# Designing a minibinder against a Chitinophaga sigma-70 factor

The target is an RNA polymerase sigma-70 factor from Chitinophaga.

Target sequence: MSVRRTTEIGDTELFIGVQRSDMEAFSLLYHQYWHPLFSFANKLLRSYDDAQDIVQTVFLSIWERRDAIVIQQSIESYLHQAVRFQSLKKLESILSSPEQIDRIQEELLPAFNDILHRLQEQDLVKQLEKEISGLPPRTREIFLLSRQYKLSIAEIALKLGISEQTVKNQLHIALKALRHSIAVMLIIDLVTIP

Starting binder sequence: MSKKERKKKIKELKKDLKKIEKALDILENENDFKKVYDILFEVVRNSKHERVIKVTAIILDIAKEGGKPGIKNHVTRGLKALIKFLKRLIKELQ

Structure prediction before any mutation:
């Protein structure tokens, strides 16, 4: 069986081969699209591992569902839409998950104090101050130690005589309560830099 | 960037801008978070600009909790910031 050059084989022809369980057609489709799809997902998520997992999942789904997939426009459009959708769901998960709190902190921590000092949105500042003062006392204390005094989780745990897991749980409670104000701060950071 | 590529990018950004402005109008005048969510989801799916996608996805996550106290204000701030950003990008390409 001779190997056809991908630039001479149409995408529709490759996908028909995939639907007929042709492993070589699947391999050619994978190699043709892996890099552009990975690049798109990685640019959105800033995570090599997450972007790789998403692209792999999309291709596995295509293989598993190959008999059922109906292409309305092109396989390229289908692949990009699938990867974009999965990348969006992953971003949603990152913003909502306790296990992802450290990632949100790392993305926001360098900008947090700078944004507060430069903030031209008085209503956002007032809303954030109100939300912080409304936190339960222990939660507020731990949040301020992390953000104002820049103590690590280990340092806060040692200072307060509690477990690191308790500190993480309290930071999660604080960030969940402040989550939308923090998300707006991230938006401002993302749109301010050229 | 060629003159042709610049015109194409401006057209794509104006398409995104029009949709985001529509979402803000619906939020302010109809208070309809479902319509706002649907428009933002369409922008995330179709936009060619990575930073527009990221910002819109964050606004989308906030908007899905529409009806809760303070959410309208947060979504409004996000949409206005994105509109300002899109207008700046278009101006810089012209």
């Amino acid at each position: 069986m001779s190997v056809r050059r991908t630039t001479e084989i149409g995408d529709t022809e490759l996908f028909i081969g995939v639907q007929r369980s042709d492993m070589e057609a699947f391999s050619l489709l994978y190699h043709q699209y892996w890099h552009p799809l990975f690049s798109f997902a990685n640019k959105l998520l800033r995570s090599y591992d997450d972007a790789q997992d998403i692209v792999q999942t999309v291709f596995l789904s295509i293989w598993e569902r190959r008999d059922a997939i109906v292409i309305q426009q092109s396989i390229e459009s289908y692949l990009h839409q699938a990867v974009r959708f999965q990348s969006l769901k992953k971003l949603e998960s990152i913003l909502s998950s306790p296990e992802q709190i450290d990632r949100i902190q790392e993305e926001l921590l360098p900008a947090f104090n700078d944004i507060l000092h430069r903030l031209q949105e008085q209503d956002l500042v007032k809303q954030l101050e109100k939300e912080i003062s409304g936190l339960p006392p222990r939660t507020r204390e731990i949040f301020l130690l992390s953000r104002q005094y820049k103590l690590s989780i280990a340092e806060i745990a040692l200072k307060l005589g509690i477990s690191e897991q308790t500190v993480k749980n309290q930071l999660h409670i604080a960030l969940k309560a402040l989550r939308h104000s923090i998300a707006v701060m991230l938006i401002i950071d993302l749109v301010t830099i050229p | 960037m060629s003159k042709k590529e610049r015109k194409k990018k401006i057209k794509e950004l104006k398409k995104d801008l029009k949709k985001i402005e529509k979402a803000l109008d619906i939020l302010e005048n109809e208070n309809d978070f479902k319509k706002v969510y649907d428009i933002l989801f369409e922008v995330v799916r179709n936009s060619k600009h990575e930073r527009v996608i990221k910002v819109t996805a964050i606004i989308l996550d906030i908007a899905k909790e529409g009806g809760k106290p303070g959410i309208k204000n947060h979504v409004t701030r996000g949409l206005k910031a994105l509109i300002k950003f899109l207008k700046r990008l278009i101006k810089e390409l012209q």

However plausible they look, all structures and binding effects here are predictions, not measurements.

## The target's C-terminal region

The first trial is Arg51Leu, on binder helix 3, where the arginine hydrogen-bonds to the backbone of target Leu190, Ile193 and Pro194. The swap is predicted to diminish binding, so the starting design remains the running best. The variant cannot be placed reliably, perhaps because a leucine side chain cannot donate those bonds.

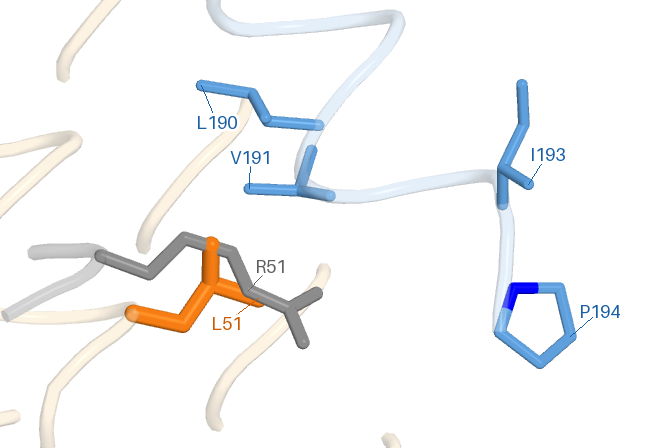
Arg51Leu, with the old side chain gray, the new one orange, and target Leu190, Val191, Ile193 and Pro194 blue. Dashes in these pictures mark polar contacts in a single prediction; only those that persist from model to model count as bonds in the text.

On helix 4, Arg77Ile replaces an arginine that hydrogen-bonds to the backbone of target Asp123 and rests against Asp123, Leu124 and Val184. This is expected to enhance affinity greatly and is carried forward. Isoleucine keeps all three neighbours without the hydrogen bond, while binder Lys54 and His74 gain bonds to the target. A compact hydrophobic group probably suits this largely nonpolar patch better than a long, charged one.

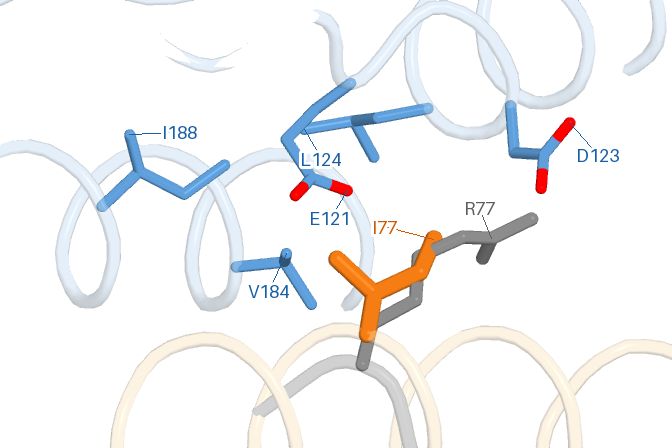
Arg77Ile with target Asp123, Leu124 and Val184.

Glu65Asp shortens a helix 3 residue that forms a salt bridge with target Arg179 and touches His180. Predicted binding is essentially unchanged, and Glu65 stays. Aspartate keeps the bridge and hydrogen-bonds to His180, suggesting that either acid can reach.

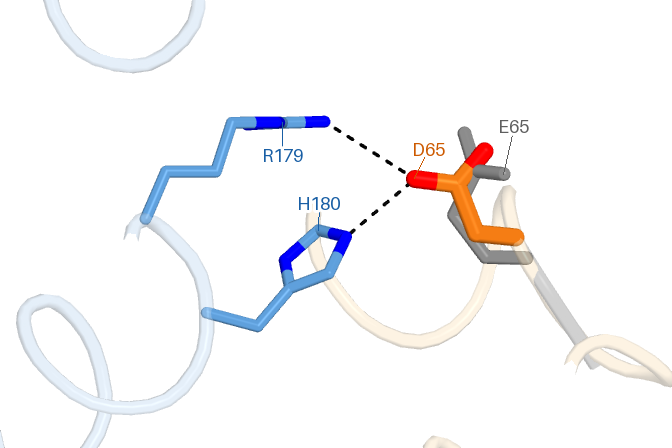
Glu65Asp beside target Arg179 and His180.

## Helix 3 and its surroundings

Lys54Leu removes a lysine that contacts target Leu44 and Leu190 and hydrogen-bonds to the Leu44 backbone. Predicted to boost binding, the swap joins Ile77 in the running best. Leucine nestles among target Phe40, Lys43, Leu44 and Leu190, likely a better match for these greasy surfaces. Nearby, binder Glu50 gains a salt bridge to target Lys43, and binder Ala57 meets target Leu44.

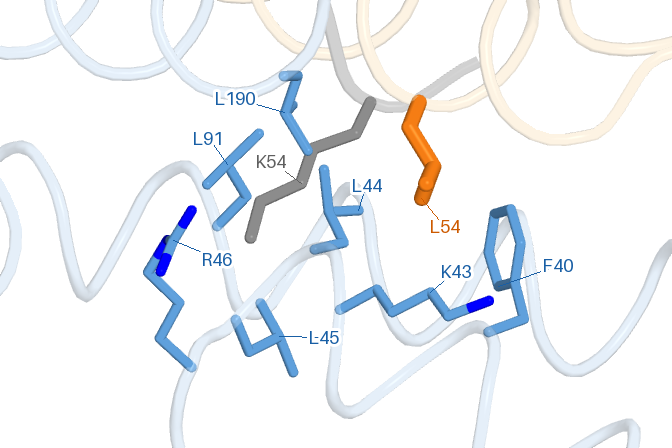
Lys54Leu among target Phe40, Lys43, Leu44 and Leu190.

The next trial pairs Ile58Met with Gly70Asn. Binder Ile58 sits against target Leu44, Ala183, Leu186 and Ile187, while Gly70, in a binder loop, has no steady partner. The pair is expected to reduce affinity and is dropped. The binder shifts, with methionine touching target Leu88 and Ile187 and asparagine bonding to Gln127 and Lys130. Lost links to target Lys43 and Arg84 may outweigh those gains, though neither swap can be blamed alone.

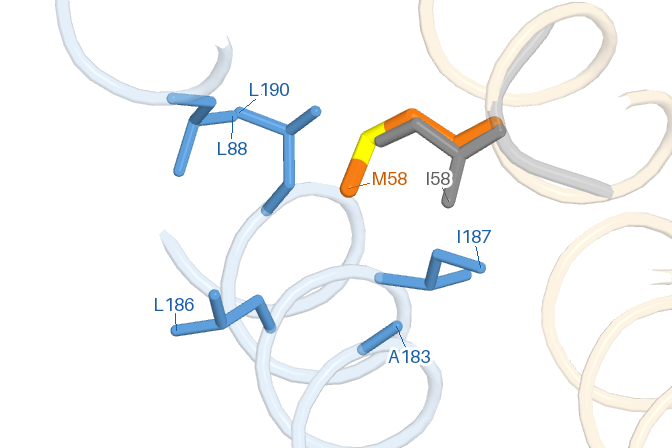
Ile58Met near target Leu88 and Ile187, with the old binder laid onto the new pose.

Ile59Lys and Ile71Val alter residues on helices 3 and 4 that touch target Ile187 and His180, respectively. Together they are predicted to diminish binding sharply, and neither is kept. No dependable binding geometry emerges. A charge beside Ile187 is a plausible culprit, but the smaller valine could contribute.

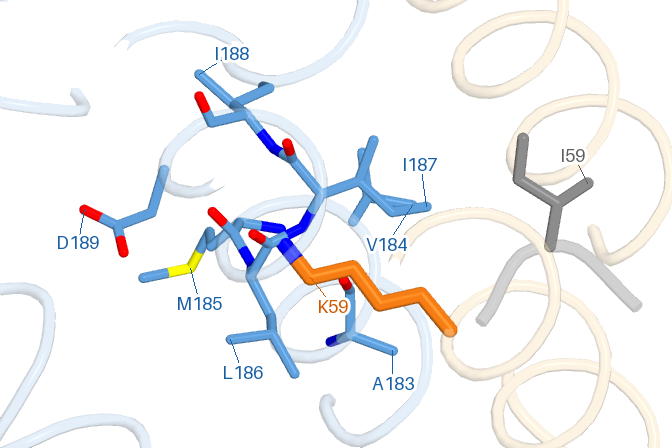
Ile59Lys near target Val184 and Ile187, with the variant laid onto the earlier design's pose.

Ser47Lys changes a loop residue that grazes target Arg84, and Leu54Arg replaces the leucine among target Phe40, Lys43, Leu44 and Leu190. The combination is expected to reduce affinity greatly, so the running best stands. Lysine finds no steady partner, arginine only brushes Leu190, and the bridge to Lys43 disappears. Losing the leucine's packing is a likely cause, though this trial does not isolate it.

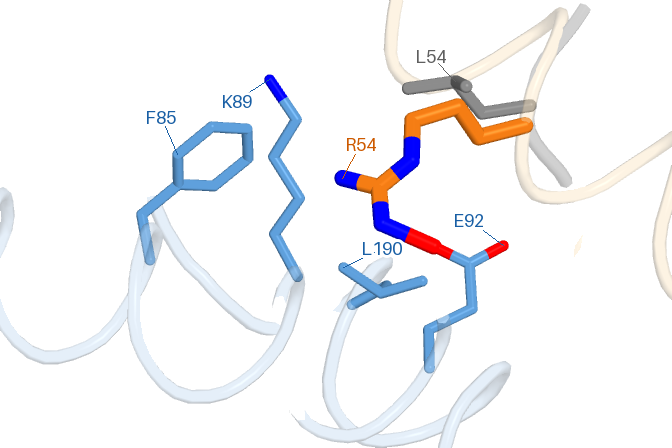
Leu54Arg with target Phe85, Lys89, Glu92 and Leu190, the old binder superposed on the new pose.

Leu54His and Ile58Met change two binder residues that share target Leu44 and also reach Leu190 and Ile187, respectively. This pair is predicted to diminish binding and is set aside. Histidine now touches target Lys89, and methionine lies against Glu92, Leu186, Ile187 and Leu190. Neither retains Leu44, which suggests that the hydrophobic cluster has loosened.

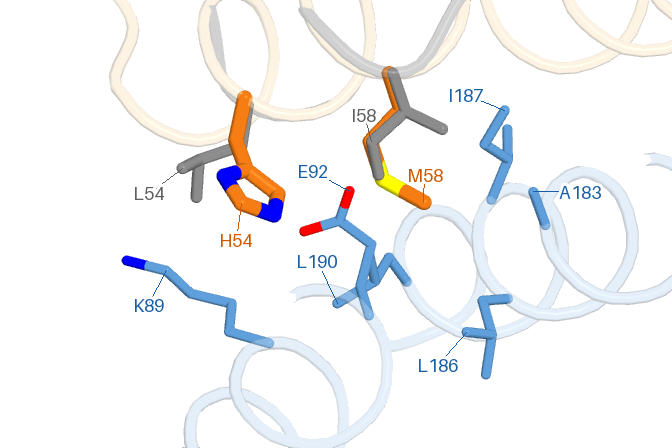
Leu54His and Ile58Met with target Lys89, Glu92 and Ile187, the old binder superposed on the new pose.

Ile58Leu comes with Lys80Gln on helix 4. The isoleucine contacts target Leu44, Ala183, Leu186 and Ile187, whereas the lysine only skims Asp123. Expected to reduce affinity substantially, both swaps are discarded. Leucine keeps Leu186 and Ile187 but trades the other two for target Leu91, and glutamine makes no lasting contact. Isoleucine's branching may matter, although the two effects cannot be separated.

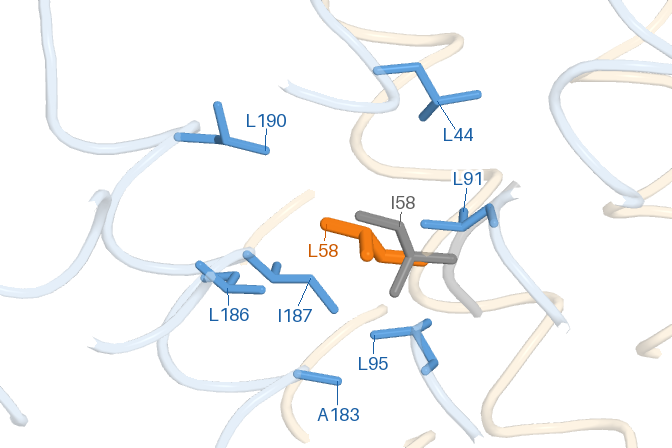
Ile58Leu with target Leu44, Leu91, Ala183, Leu186 and Ile187.

Glu50Tyr and Leu54Pro replace the acid paired with target Lys43 and the leucine spanning target Phe40, Lys43, Leu44 and Leu190. They are predicted to diminish binding severely and are not retained. Tyrosine scarcely reaches Phe40, and proline keeps only Phe40 and Leu44. The missing salt bridge and proline's tendency to disrupt helices could both be responsible.

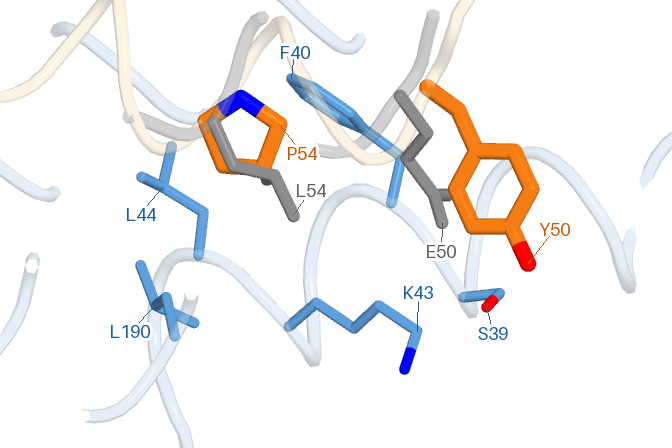
Glu50Tyr and Leu54Pro facing target Phe40, Lys43, Leu44 and Leu190.

## The loop between helices 3 and 4

Lys68Leu changes a loop residue with no steady target contact. The swap is expected to reduce affinity greatly, so lysine stays. Leucine has no partner either, and binder Ala57 loses its contact with target Leu44. These contacts do not explain so large an effect.

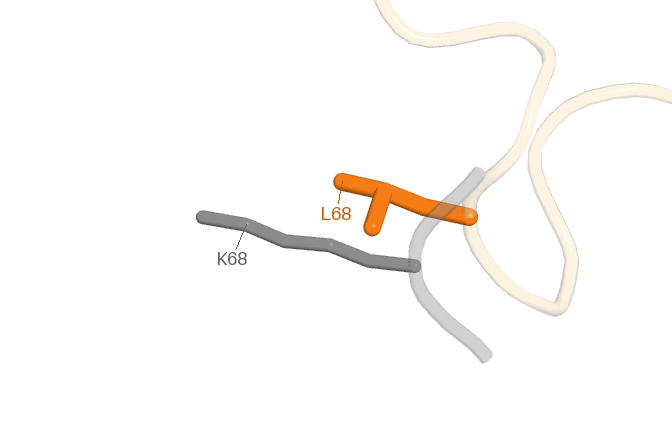
Lys68Leu, with no target residue close enough to draw.

## The binding faces of helices 3 and 4

Val55Ala trims a helix 3 side chain lying against target Ile187, Leu190 and Val191. Expected affinity hardly moves, and the running best keeps valine. Alanine still grazes all three, so close packing here appears dispensable.

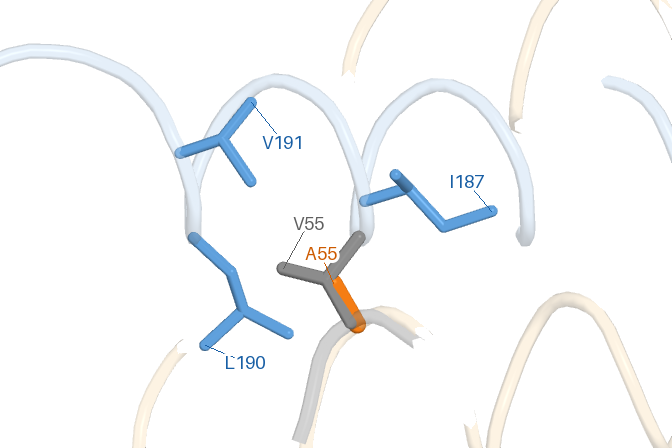
Val55Ala beside target Ile187, Leu190 and Val191.

Asp61Asn and Ala81Gln come together. The helix 3 aspartate sits against the like-charged target Glu92, and the helix 4 alanine lightly touches target Ile187 and Val191. The pair is predicted to boost binding, and both swaps enter the running best. Asparagine contacts target Leu91 and Glu92, while glutamine hydrogen-bonds to Glu121 and leans on Ile188. Relief of repulsion, the added contacts, or both could account for the gain.

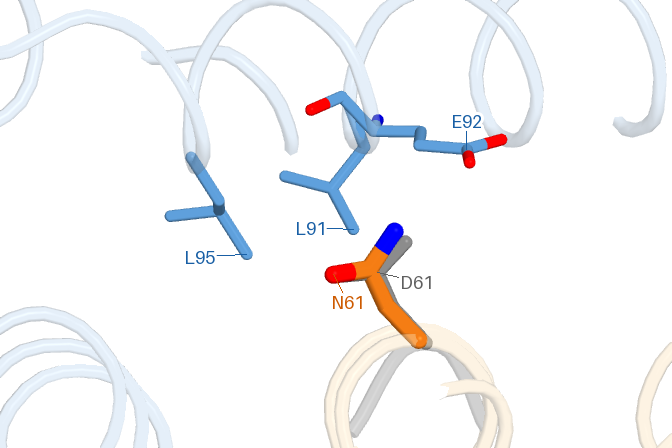
Asp61Asn with target Leu91, Glu92 and Leu95.

Val55Phe enlarges the residue facing target Ile187, Leu190 and Val191, while Lys64Gln, further along helix 3, replaces a lysine salt-bridged to target Glu92. This trial is expected to reduce affinity sharply and goes no further. The binder's placement becomes uncertain, possibly through crowding by the ring, loss of the bridge, or both.

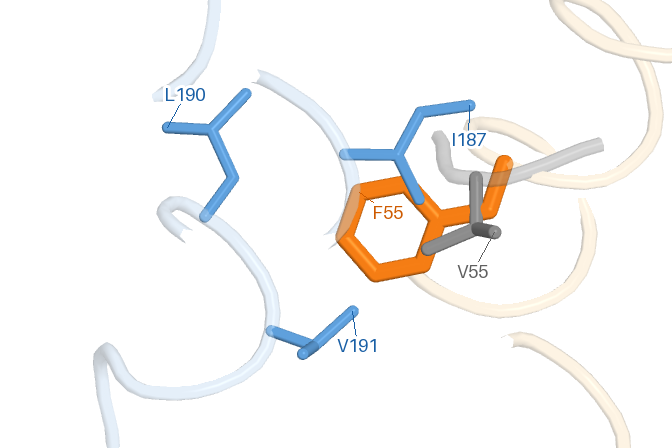
Val55Phe beside target Ile187, Leu190 and Val191.

Val55Tyr changes only the valine, with its same three hydrophobic neighbours. It is predicted to diminish binding greatly and is rejected. Again there is no reliable placement. Since alanine is tolerated, the simplest reading is that the site lacks room for an aromatic ring.

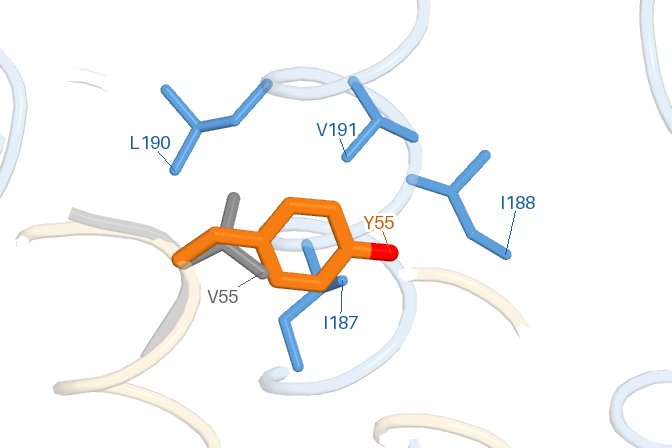
Val55Tyr near target Ile187, Leu190 and Val191, with the variant laid onto the earlier design's pose.

On helix 4, His74Glu replaces a histidine that touches target Gln127, His180, Ser181 and Val184 and hydrogen-bonds to Glu131 and Ser181. Histidine stays, as the swap is expected to reduce affinity substantially. Glutamate preserves most contacts, including the Ser181 bond, but puts a negative charge beside Glu131. Exchanging a hydrogen bond for repulsion probably explains the loss.

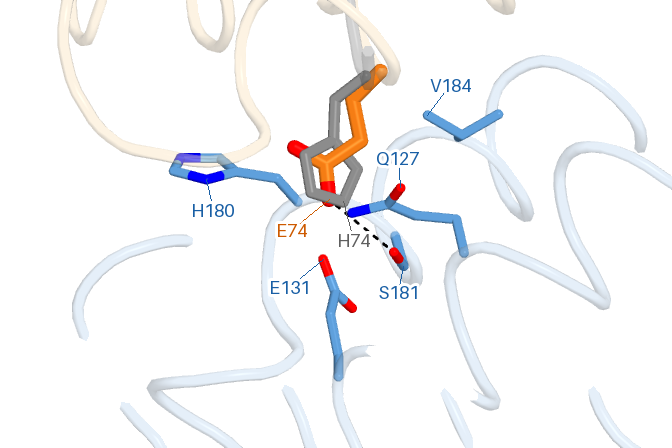
His74Glu among target Gln127, Glu131, His180, Ser181 and Val184.

Val55Ala returns on the updated running best, where valine still meets target Ile187, Leu190 and Val191. Predicted binding stays about level, and the swap is not adopted. Alanine again just brushes the trio, consistent with a site that accepts small side chains.

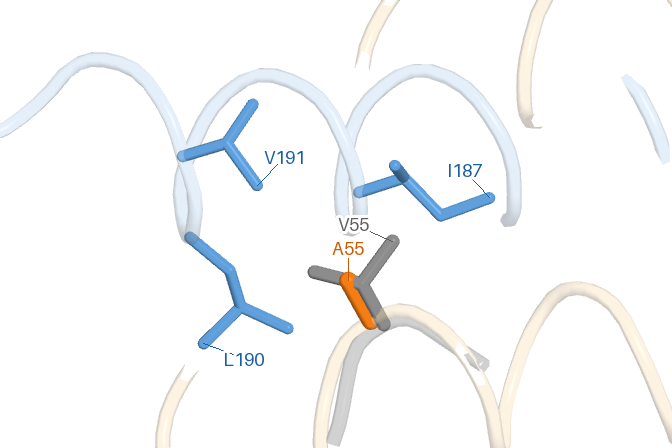
Val55Ala facing target Ile187, Leu190 and Val191.

## The whole interface

The overall best design carries Lys54Leu, Asp61Asn, Arg77Ile and Ala81Gln. Together these are expected to enhance affinity greatly over the start, and the interface is modelled with confidence.

Final binder sequence: MSKKERKKKIKELKKDLKKIEKALDILENENDFKKVYDILFEVVRNSKHERVILVTAIILNIAKEGGKPGIKNHVTIGLKQLIKFLKRLIKELQ

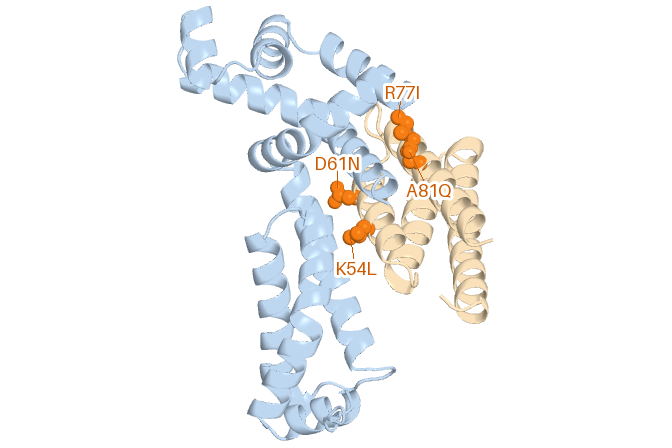
The final complex, with the target pale blue, the binder pale orange and side chains that differ from the start as orange spheres.

Against this target, the predictions favor aliphatic side chains on binder helices 3 and 4. The clearest cases are isoleucine at 77, against target Asp123 and Val184, and leucine at 54, among target Phe40, Lys43, Leu44 and Leu190. Binder position 55 suits a small residue, valine or alanine. Binder Ile58 and Ile59 look worth keeping, although neither is changed alone.

Around that core, the predictions favor binder Arg51 for bonding to the target's C-terminal backbone, binder His74 opposite target Glu131 and Ser181, and either acid at 65 facing target Arg179. Binder Asn61 and Gln81 are favored as a pair. The changes to avoid are an aromatic ring at 55, an acid at 74, leucine at 51 or 68 and, less certainly, a charged residue, histidine or proline at 54.